# Mutating a minibinder against a chemotaxis signal transduction protein

A phenylalanine on a helix of the target, a chemotaxis signal transduction protein from Alphaproteobacteria, lay at one side of a site that extended across strands and loops rich in valine and proline. A 90-residue helical minibinder was modelled against this site.

Target sequence: MIADNANDPIEALTFDLHGETFALEAGLVREVLDLLPETAVPGAPPFVGAVINFRGRVIPLVDLRVAFELDAPPPTIDSRIVVIEHPLDGEPTLIGLRADKVHEVTAIDRAVTEDAPRVGLKWRADFIRFLARRNGDVIVIPDLEQIFAARGQTAVVTPLHPSQS

Starting binder sequence: MEIVEIIAKVFEEVKKIEVEELLKKAENDGDPEEAVEYLKKALRKIVKKLLKEDGQDEDSVESIQSIIRFIIFMIRFYIFGKIRERERRQ

A model of the two together, with the target as the first chain:
Amino acid sequence: MIADNANDPIEALTFDLHGETFALEAGLVREVLDLLPETAVPGAPPFVGAVINFRGRVIPLVDLRVAFELDAPPPTIDSRIVVIEHPLDGEPTLIGLRADKVHEVTAIDRAVTEDAPRVGLKWRADFIRFLARRNGDVIVIPDLEQIFAARGQTAVVTPLHPSQS
Amino acid sequence: MEIVEIIAKVFEEVKKIEVEELLKKAENDGDPEEAVEYLKKALRKIVKKLLKEDGQDEDSVESIQSIIRFIIFMIRFYIFGKIRERERRQ
């Protein structure tokens, strides 16, 4: 069970993405950066289509909006890069995440969390760990493990051109 | 000289490997993860050769590991993206 005590708040970095508030556990976050020059990787999948130079290291720059099939408008002066550490194939890896604006680390009350609904949510429910409410606002906690696994991105969907048998 | 350029060159070599041929190998065991593992082994050799030809020394182990992890990350999305495209068409 991932359950800590139901009264233990989650310290989380909140940020905006596509007009919604997201949060990541603060322990995952290594640094918040101003915009850096991005280098596109020719022919790379859109989700992992660029890299940045972080203190002499080349790290991937990913955009969660792509995983959620949302449009990705150009960055603004508020845009930031959130550097996280996440295991890829069992190896700790630094990954930069695009954010439209980064807020502060704050406590999220676990007692007011709810599961993502399967229907009526504009975000992919299988990429959401849970939703939290704070001051009447909804905060989305993404499931980075599902998002970065790549395999669980196709739910049961009726395609426009259905497969034969 | 730039590690980014090395990553781009390696990924261009990956795209030359036909995904359908890799999926045929995986289909013998029924798991696309085996296609990923096959490609990871080939790419470790390619990356090692490219770094050695670029004059990188053995003290660049962290850079090599970083490049390998990034390429593996890209390969997963590339392979599973192709599988989803194939399923949508058929």

Every structure and effect on binding reported here came from computation rather than experiment. The binder faced the target mainly with helices 1 and 3. In each round, a script mutated the running best, initially the starting binder.

## Round 1: E33G/R69V/R76L

Binder E33, in helix 2, formed a salt bridge with target R151. In helix 3, R69 lay against target E91 and T93, and R76 hydrogen-bonded to the target's A149 backbone. Carrying E33G/R69V/R76L, the binder was predicted to bind far more weakly than the running best. No reliable pose emerged. Removing these polar side chains together may have cost too much, but their contributions could not be separated.

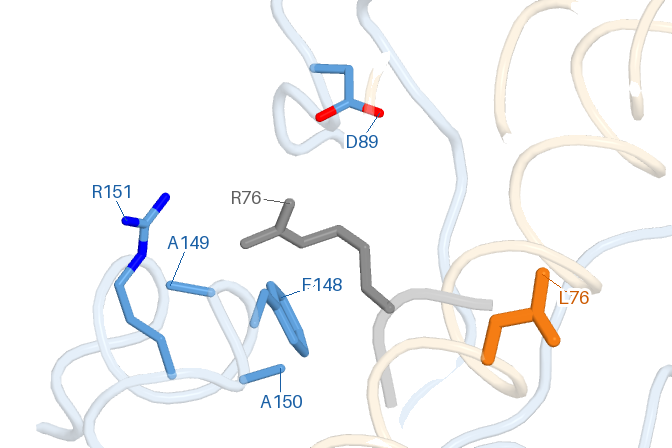
R76L, overlaid on the earlier pose near target D89, A149 and R151, with the old side chain gray, the new one orange and target residues blue. In every panel, a dashed line is a polar contact in that particular model; a bond that most other predictions lack is treated as absent in the text.

## Round 2: F70G/F77R/Q90N

In helix 3, F70 contacted target V41, V51 and P60, and F77 contacted target P45, F47, V48, F148 and A150. The binder's terminal Q90 had no lasting contact. F70G/F77R/Q90N weakened predicted binding, and the pose became uncertain. Glycine removes a side chain and destabilizes helices, while arginine brings charge to a nonpolar patch; either could have contributed.

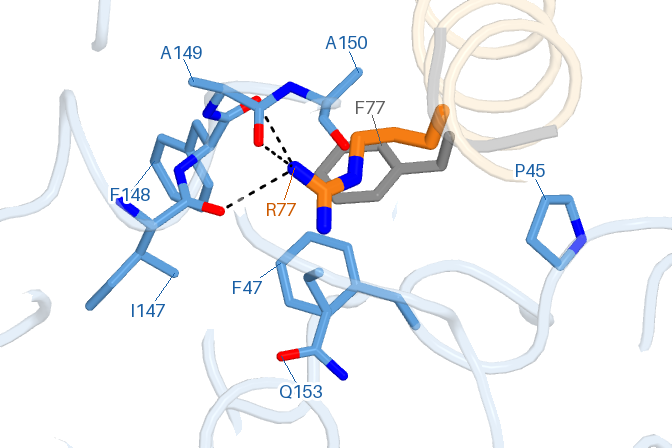
F77R beside target P45, F47, F148 and A150.

## Round 3: M74I

M74, in helix 3, rested on target V41, A44 and V48. Incorporating M74I was expected to reduce affinity. The complex could not be modelled with confidence. Both residues are hydrophobic, so shape was the likelier cause: isoleucine branches near the backbone and lacks methionine's flexible reach.

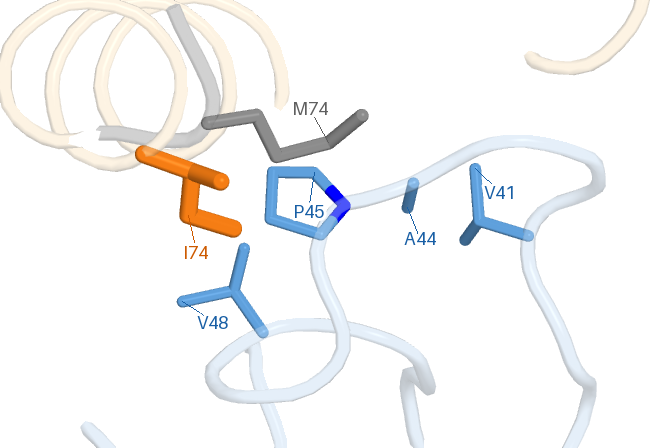
M74I, overlaid on the earlier pose near target V41, A44 and V48.

## Round 4: I3L/V4T/P32I

In helix 1, I3 touched target V58, and V4 touched target T39 and V51. Binder loop residue P32 had no steady partner. With I3L/V4T/P32I, the binder was greatly improved in predicted binding and became the running best.

L3 stayed on V58, and I32 remained uninvolved. T4 kept valine's contacts, reached target V58 and hydrogen-bonded to T39. The pose shifted: binder R69 gained a hydrogen bond to target T93, F70 moved from target V41 toward V58, and the E33 salt bridge disappeared. Threonine's valine-like shape and added hydroxyl plausibly suited this partly polar spot, although no mutation was tested alone.

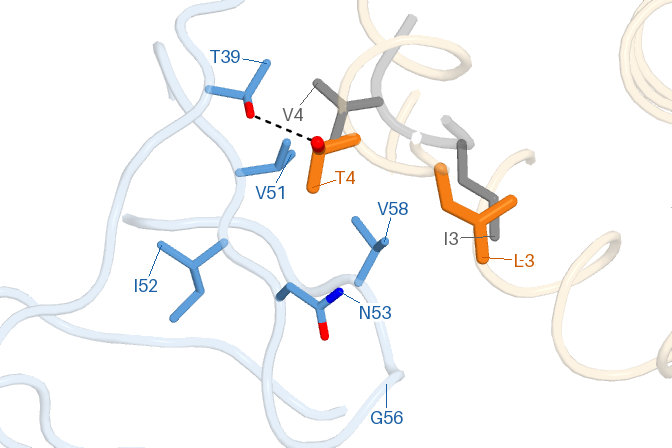
V4T and I3L beside target T39, V51 and V58.

## Round 5: E62Y/F73W/F77W

In helix 3, E62 grazed target R57, F73 sat among target V48, V62, L88 and F148, and F77 spanned target P45, F47, V48, F148, A150 and Q153. E62Y/F73W/F77W sharply weakened modelled binding.

Y62 hydrogen-bonded to R57, and W73 added target F47, P60 and a hydrogen bond to the F148 backbone. However, W77 lost V48, F148 and Q153, and binder F80 left target R151. The bulkier rings may have disturbed the helix's fit despite the added contacts.

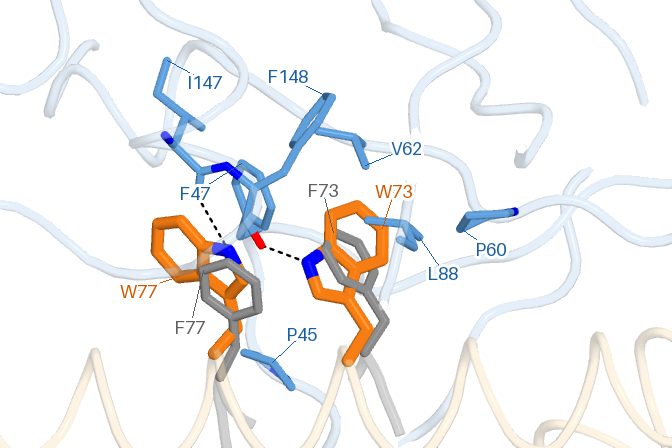
F77W and F73W among target P45, F47, L88 and F148.

## Round 6: F73I

F73 occupied the hydrophobic pocket lined by target V48, V62, L88 and F148. Incorporating F73I was predicted to reduce affinity greatly. No dependable pose remained. This single mutation suggested that hydrophobicity was insufficient and that the pocket favored the length and flat face of a phenyl ring.

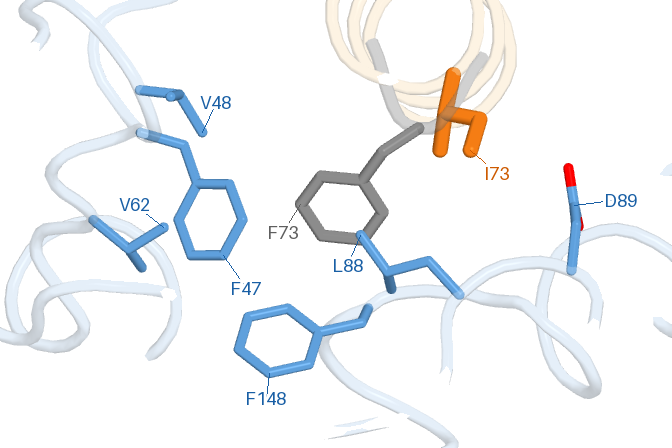
F73I among target V48, V62, L88 and F148.

## Round 7: I72L/F73N/F80L

Along helix 3, I72 brushed target D89, F73 filled its pocket, and F80 lay on target A150 and R151. Carrying I72L/F73N/F80L, the binder was severely impaired in predicted binding. Its placement was unresolved. A small, polar asparagine in the nonpolar pocket was the likeliest cause, though the other mutations could have contributed.

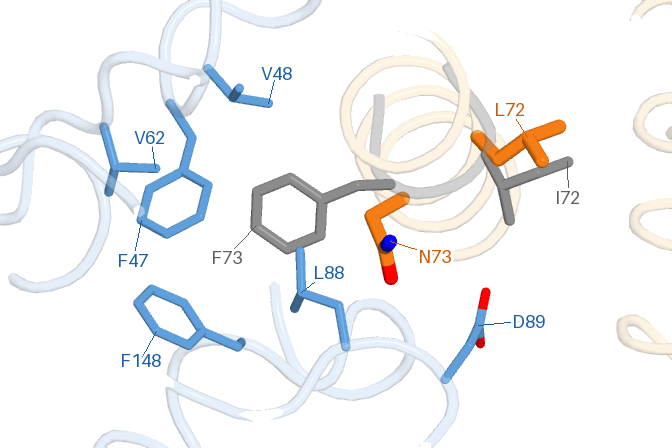
F73N and I72L, overlaid on the earlier pose near target V48, L88, D89 and F148.

## Round 8: Y78H

Y78, in helix 3, lay against target P45. Y78H weakened computed binding by a large margin, leaving no trustworthy pose. Aromatic rings stack well on proline, and the smaller, more polar histidine may have done so poorly. That limited contact did not fully explain the size of the loss.

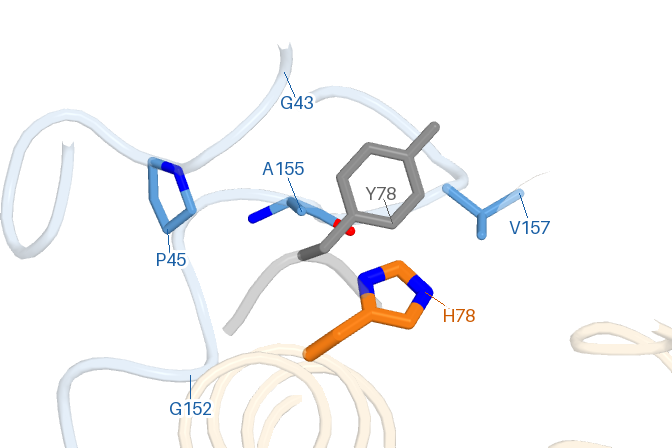
Y78H near target G43 and P45.

## Round 9: A8I/F73L

A8, in helix 1, touched target V41, while F73 contacted target V48, V62, L88 and F148. Incorporating A8I/F73L was expected to lower affinity.

I8 added target P42. L73 kept V48 and F148 and gained target F47, but lost V62 and L88; binder F77 also left F148. Leucine probably underfilled the pocket, although the extra bulk at position 8 may also have moved the binder.

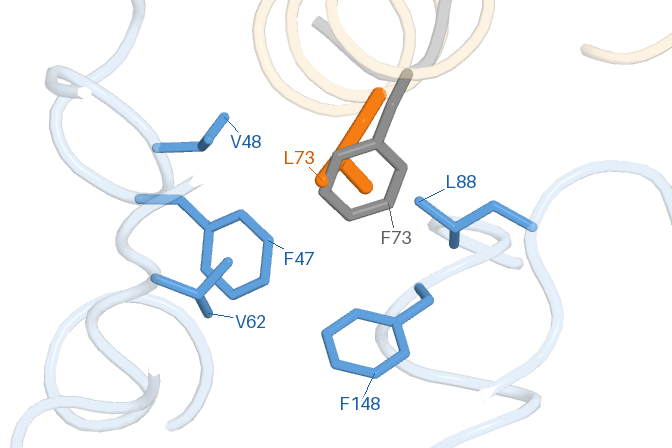
F73L among target F47, V48, V62, L88 and F148.

## Round 10: R69N/R76H

R69 lay along target L88 and E91 and hydrogen-bonded to target T93, while R76 now formed a salt bridge with target D89. With R69N/R76H, the binder was predicted to be much weaker than the running best. No credible pose was obtained. The shorter, largely uncharged replacements probably matched this acidic edge poorly, but neither was isolated.

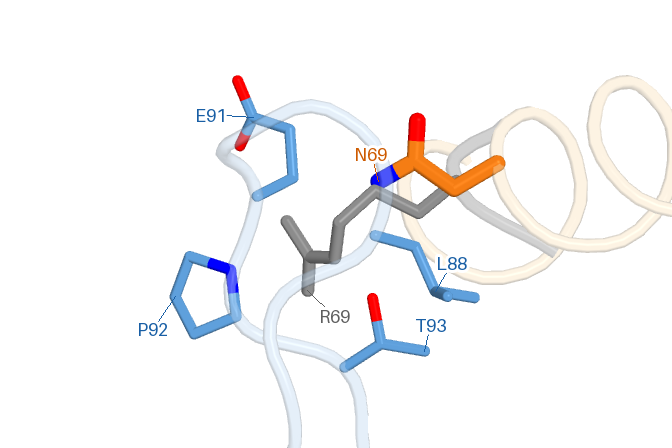
R69N near target L88, E91 and T93.

## Round 11: F70I

F70 contacted target V58, I59, P60 and T93. F70I strengthened predicted binding and was carried forward. I70 kept V58, I59 and P60 but released T93, and binder F73 regained target P60. A compact hydrophobic side chain apparently suited this strand surface and may have let the neighboring ring settle more closely.

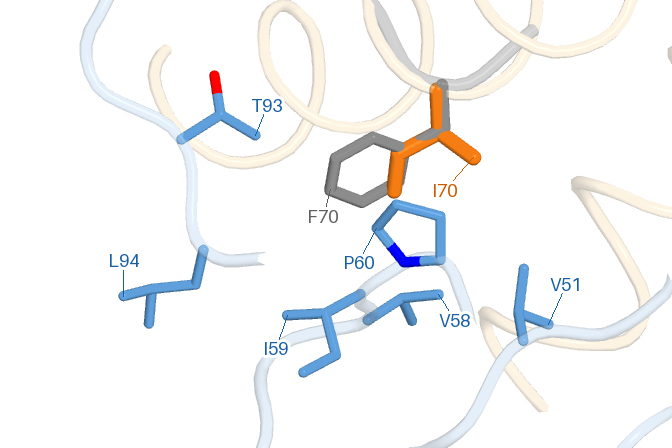
F70I beside target V58, I59, P60 and T93.

## Round 12: E5T/F80V/R84S

E5, in helix 1, skimmed target T39. Late in helix 3, F80 covered target A150, R151 and T154, and R84 touched T154 and formed a salt bridge with target E69. Incorporating E5T/F80V/R84S reduced the computed affinity.

T5 remained marginal, V80 lost T154, and S84 made no steady contact. The shorter side chains at 80 and 84 probably loosened this end of the interface.

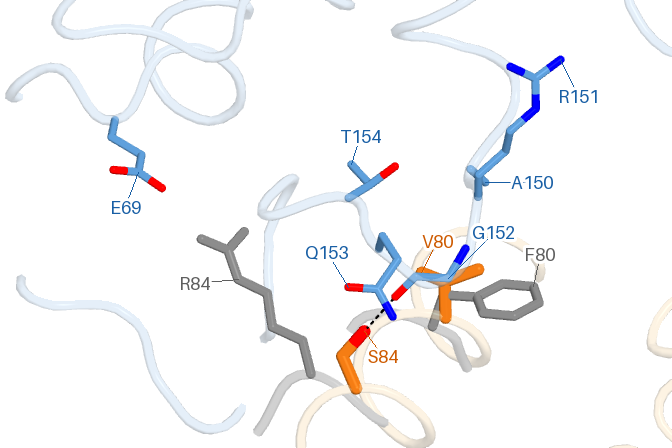
F80V and R84S near target E69, A150, R151 and T154.

## Round 13: E2D/F11Q/F73Y

E2, near the binder's N terminus, grazed target N53. F11, in helix 1, covered target V41, G43 and A44, and F73 sat in its pocket, now including target P60. Carrying E2D/F11Q/F73Y, the binder was heavily impaired in modelled binding. Its position could not be established. Burying tyrosine's hydroxyl or removing the ring at 11 could each have been costly.

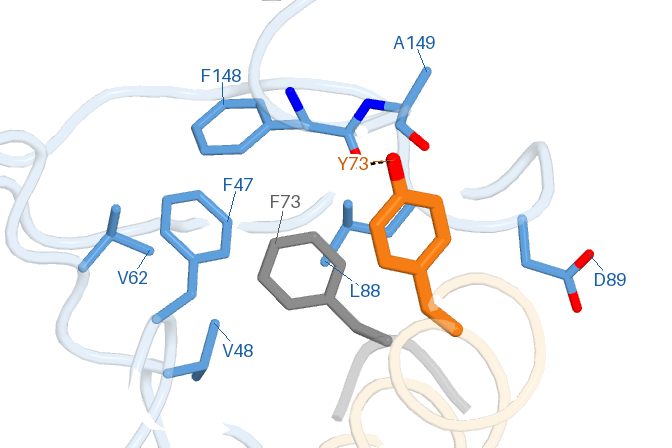
F73Y among target V48, V62, L88 and F148.

## Round 14: E5D/I70D/F80M

E5 lay at the fringe of target T39, I70 on target V58, I59 and P60, and F80 on target A150, R151 and T154. E5D/I70D/F80M greatly weakened predicted binding.

D5 had no steady contact, D70 kept only V58, and M80 kept only A150. Binder K40, in helix 2, also lost its salt bridge with target D89. A charge on the hydrophobic strand was a likely penalty, possibly compounded by losing the ring at 80.

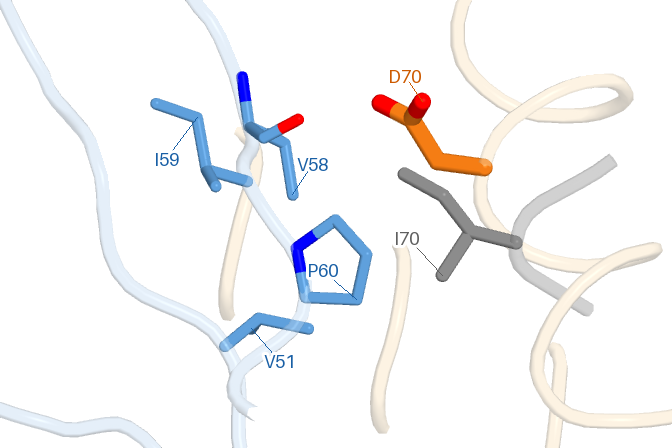
I70D beside target V58, I59 and P60.

## Round 15: L3I/E62R/I72L

L3 touched target V58, binder E62 had no persistent partner, and I72 brushed target D89. Incorporating L3I/E62R/I72L was predicted to reduce affinity. The mutated positions kept much the same contacts, but binder K40 lost its bridge to D89 and I70 left target I59. The contacts did not reveal which mutation was responsible.

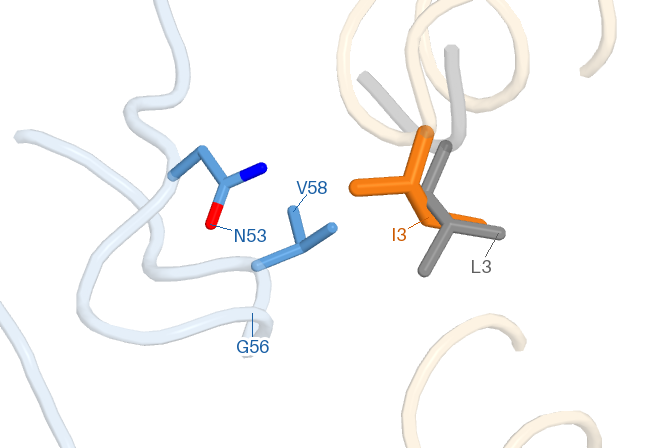
L3I near target N53, G56 and V58.

## Round 16: L3M

L3 rested on target V58 at the start of helix 1. With L3M, the binder was essentially unchanged in predicted binding, and the running best was retained. M3 still contacted V58, although binder I70 lost target I59 and R84 lost target T154. This peripheral position seemed to accept either hydrophobic chain.

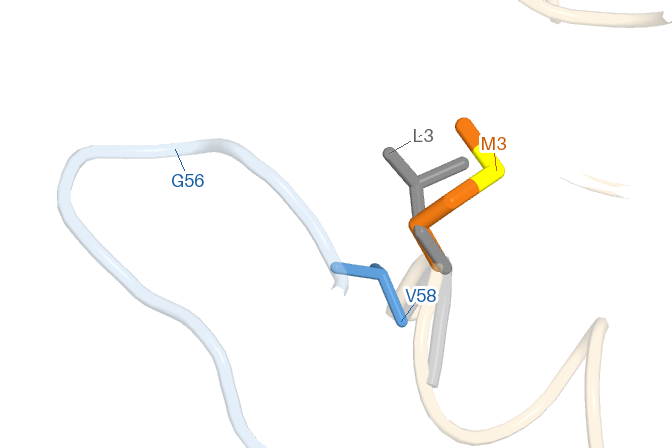
L3M near target G56 and V58.

## Round 17: R69M

R69 contacted target L88 and E91 and hydrogen-bonded to target T93. R69M left modelled binding about the same and was not adopted. M69 touched L88 and target D89 without the hydrogen bond. A long side chain reaching L88 may therefore have mattered more than charge, consistent with the losses in variants containing the shorter valine or asparagine.

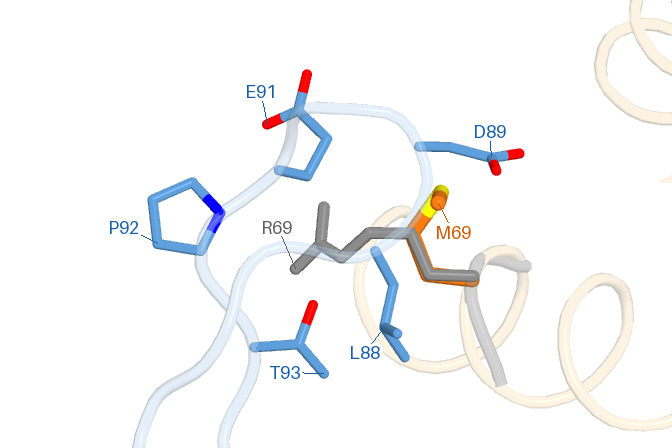
R69M near target L88, D89, E91 and T93.

## Round 18: I7V/S66L

I7, in helix 1, contacted target V51 and V58, while S66, in helix 3, only grazed V58. Incorporating I7V/S66L boosted predicted affinity, and the variant became the running best. V7 kept both contacts, and L66 lay against target R57 and V58. Added hydrophobic coverage by leucine was a plausible reason, although the mutations were not tested separately.

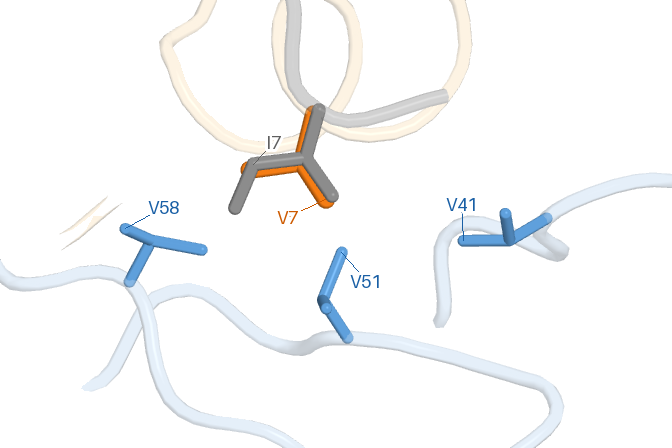
I7V near target V41, V51 and V58.

## The resulting design

The overall best carried I3L/V4T/I7V/P32I/S66L/F70I. It had a confidently modelled interface and was predicted to bind far better than the starting binder.

Final binder sequence: MELTEIVAKVFEEVKKIEVEELLKKAENDGDIEEAVEYLKKALRKIVKKLLKEDGQDEDSVESIQLIIRIIIFMIRFYIFGKIRERERRQ

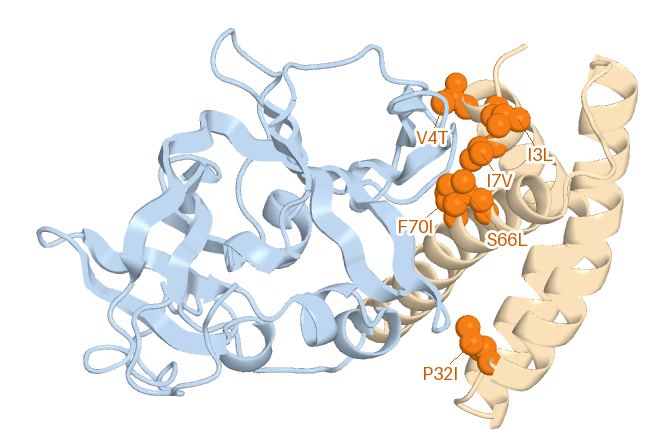
The final complex, with the target pale blue, the binder pale orange and side chains that differ from the start as orange spheres.

## What the target wanted from a binder

The predictions favored a hydrophobic helix 3 face built around F73, in the pocket of target V48, P60, V62, L88 and F148. Every variant replacing that ring fared worse, although only isoleucine was tested alone. Single mutations also supported methionine at 74, against target V41 and V48, and tyrosine at 78, against target P45. Evidence for keeping F11, F77 and F80 came from combined mutations.

Around target V58, the predictions favored aliphatic side chains: isoleucine at 70, leucine or methionine at 3 and, less certainly, V7 and L66. At the edges, the favored design had T4 hydrogen-bonded to target T39, a long side chain at 69, and salt bridges from K40 and R76 to target D89 and from R84 to target E69.

The predictions disfavored variants that put charge or polarity on the hydrophobic face, enlarged its central rings to tryptophan, or shortened the flanking arginines.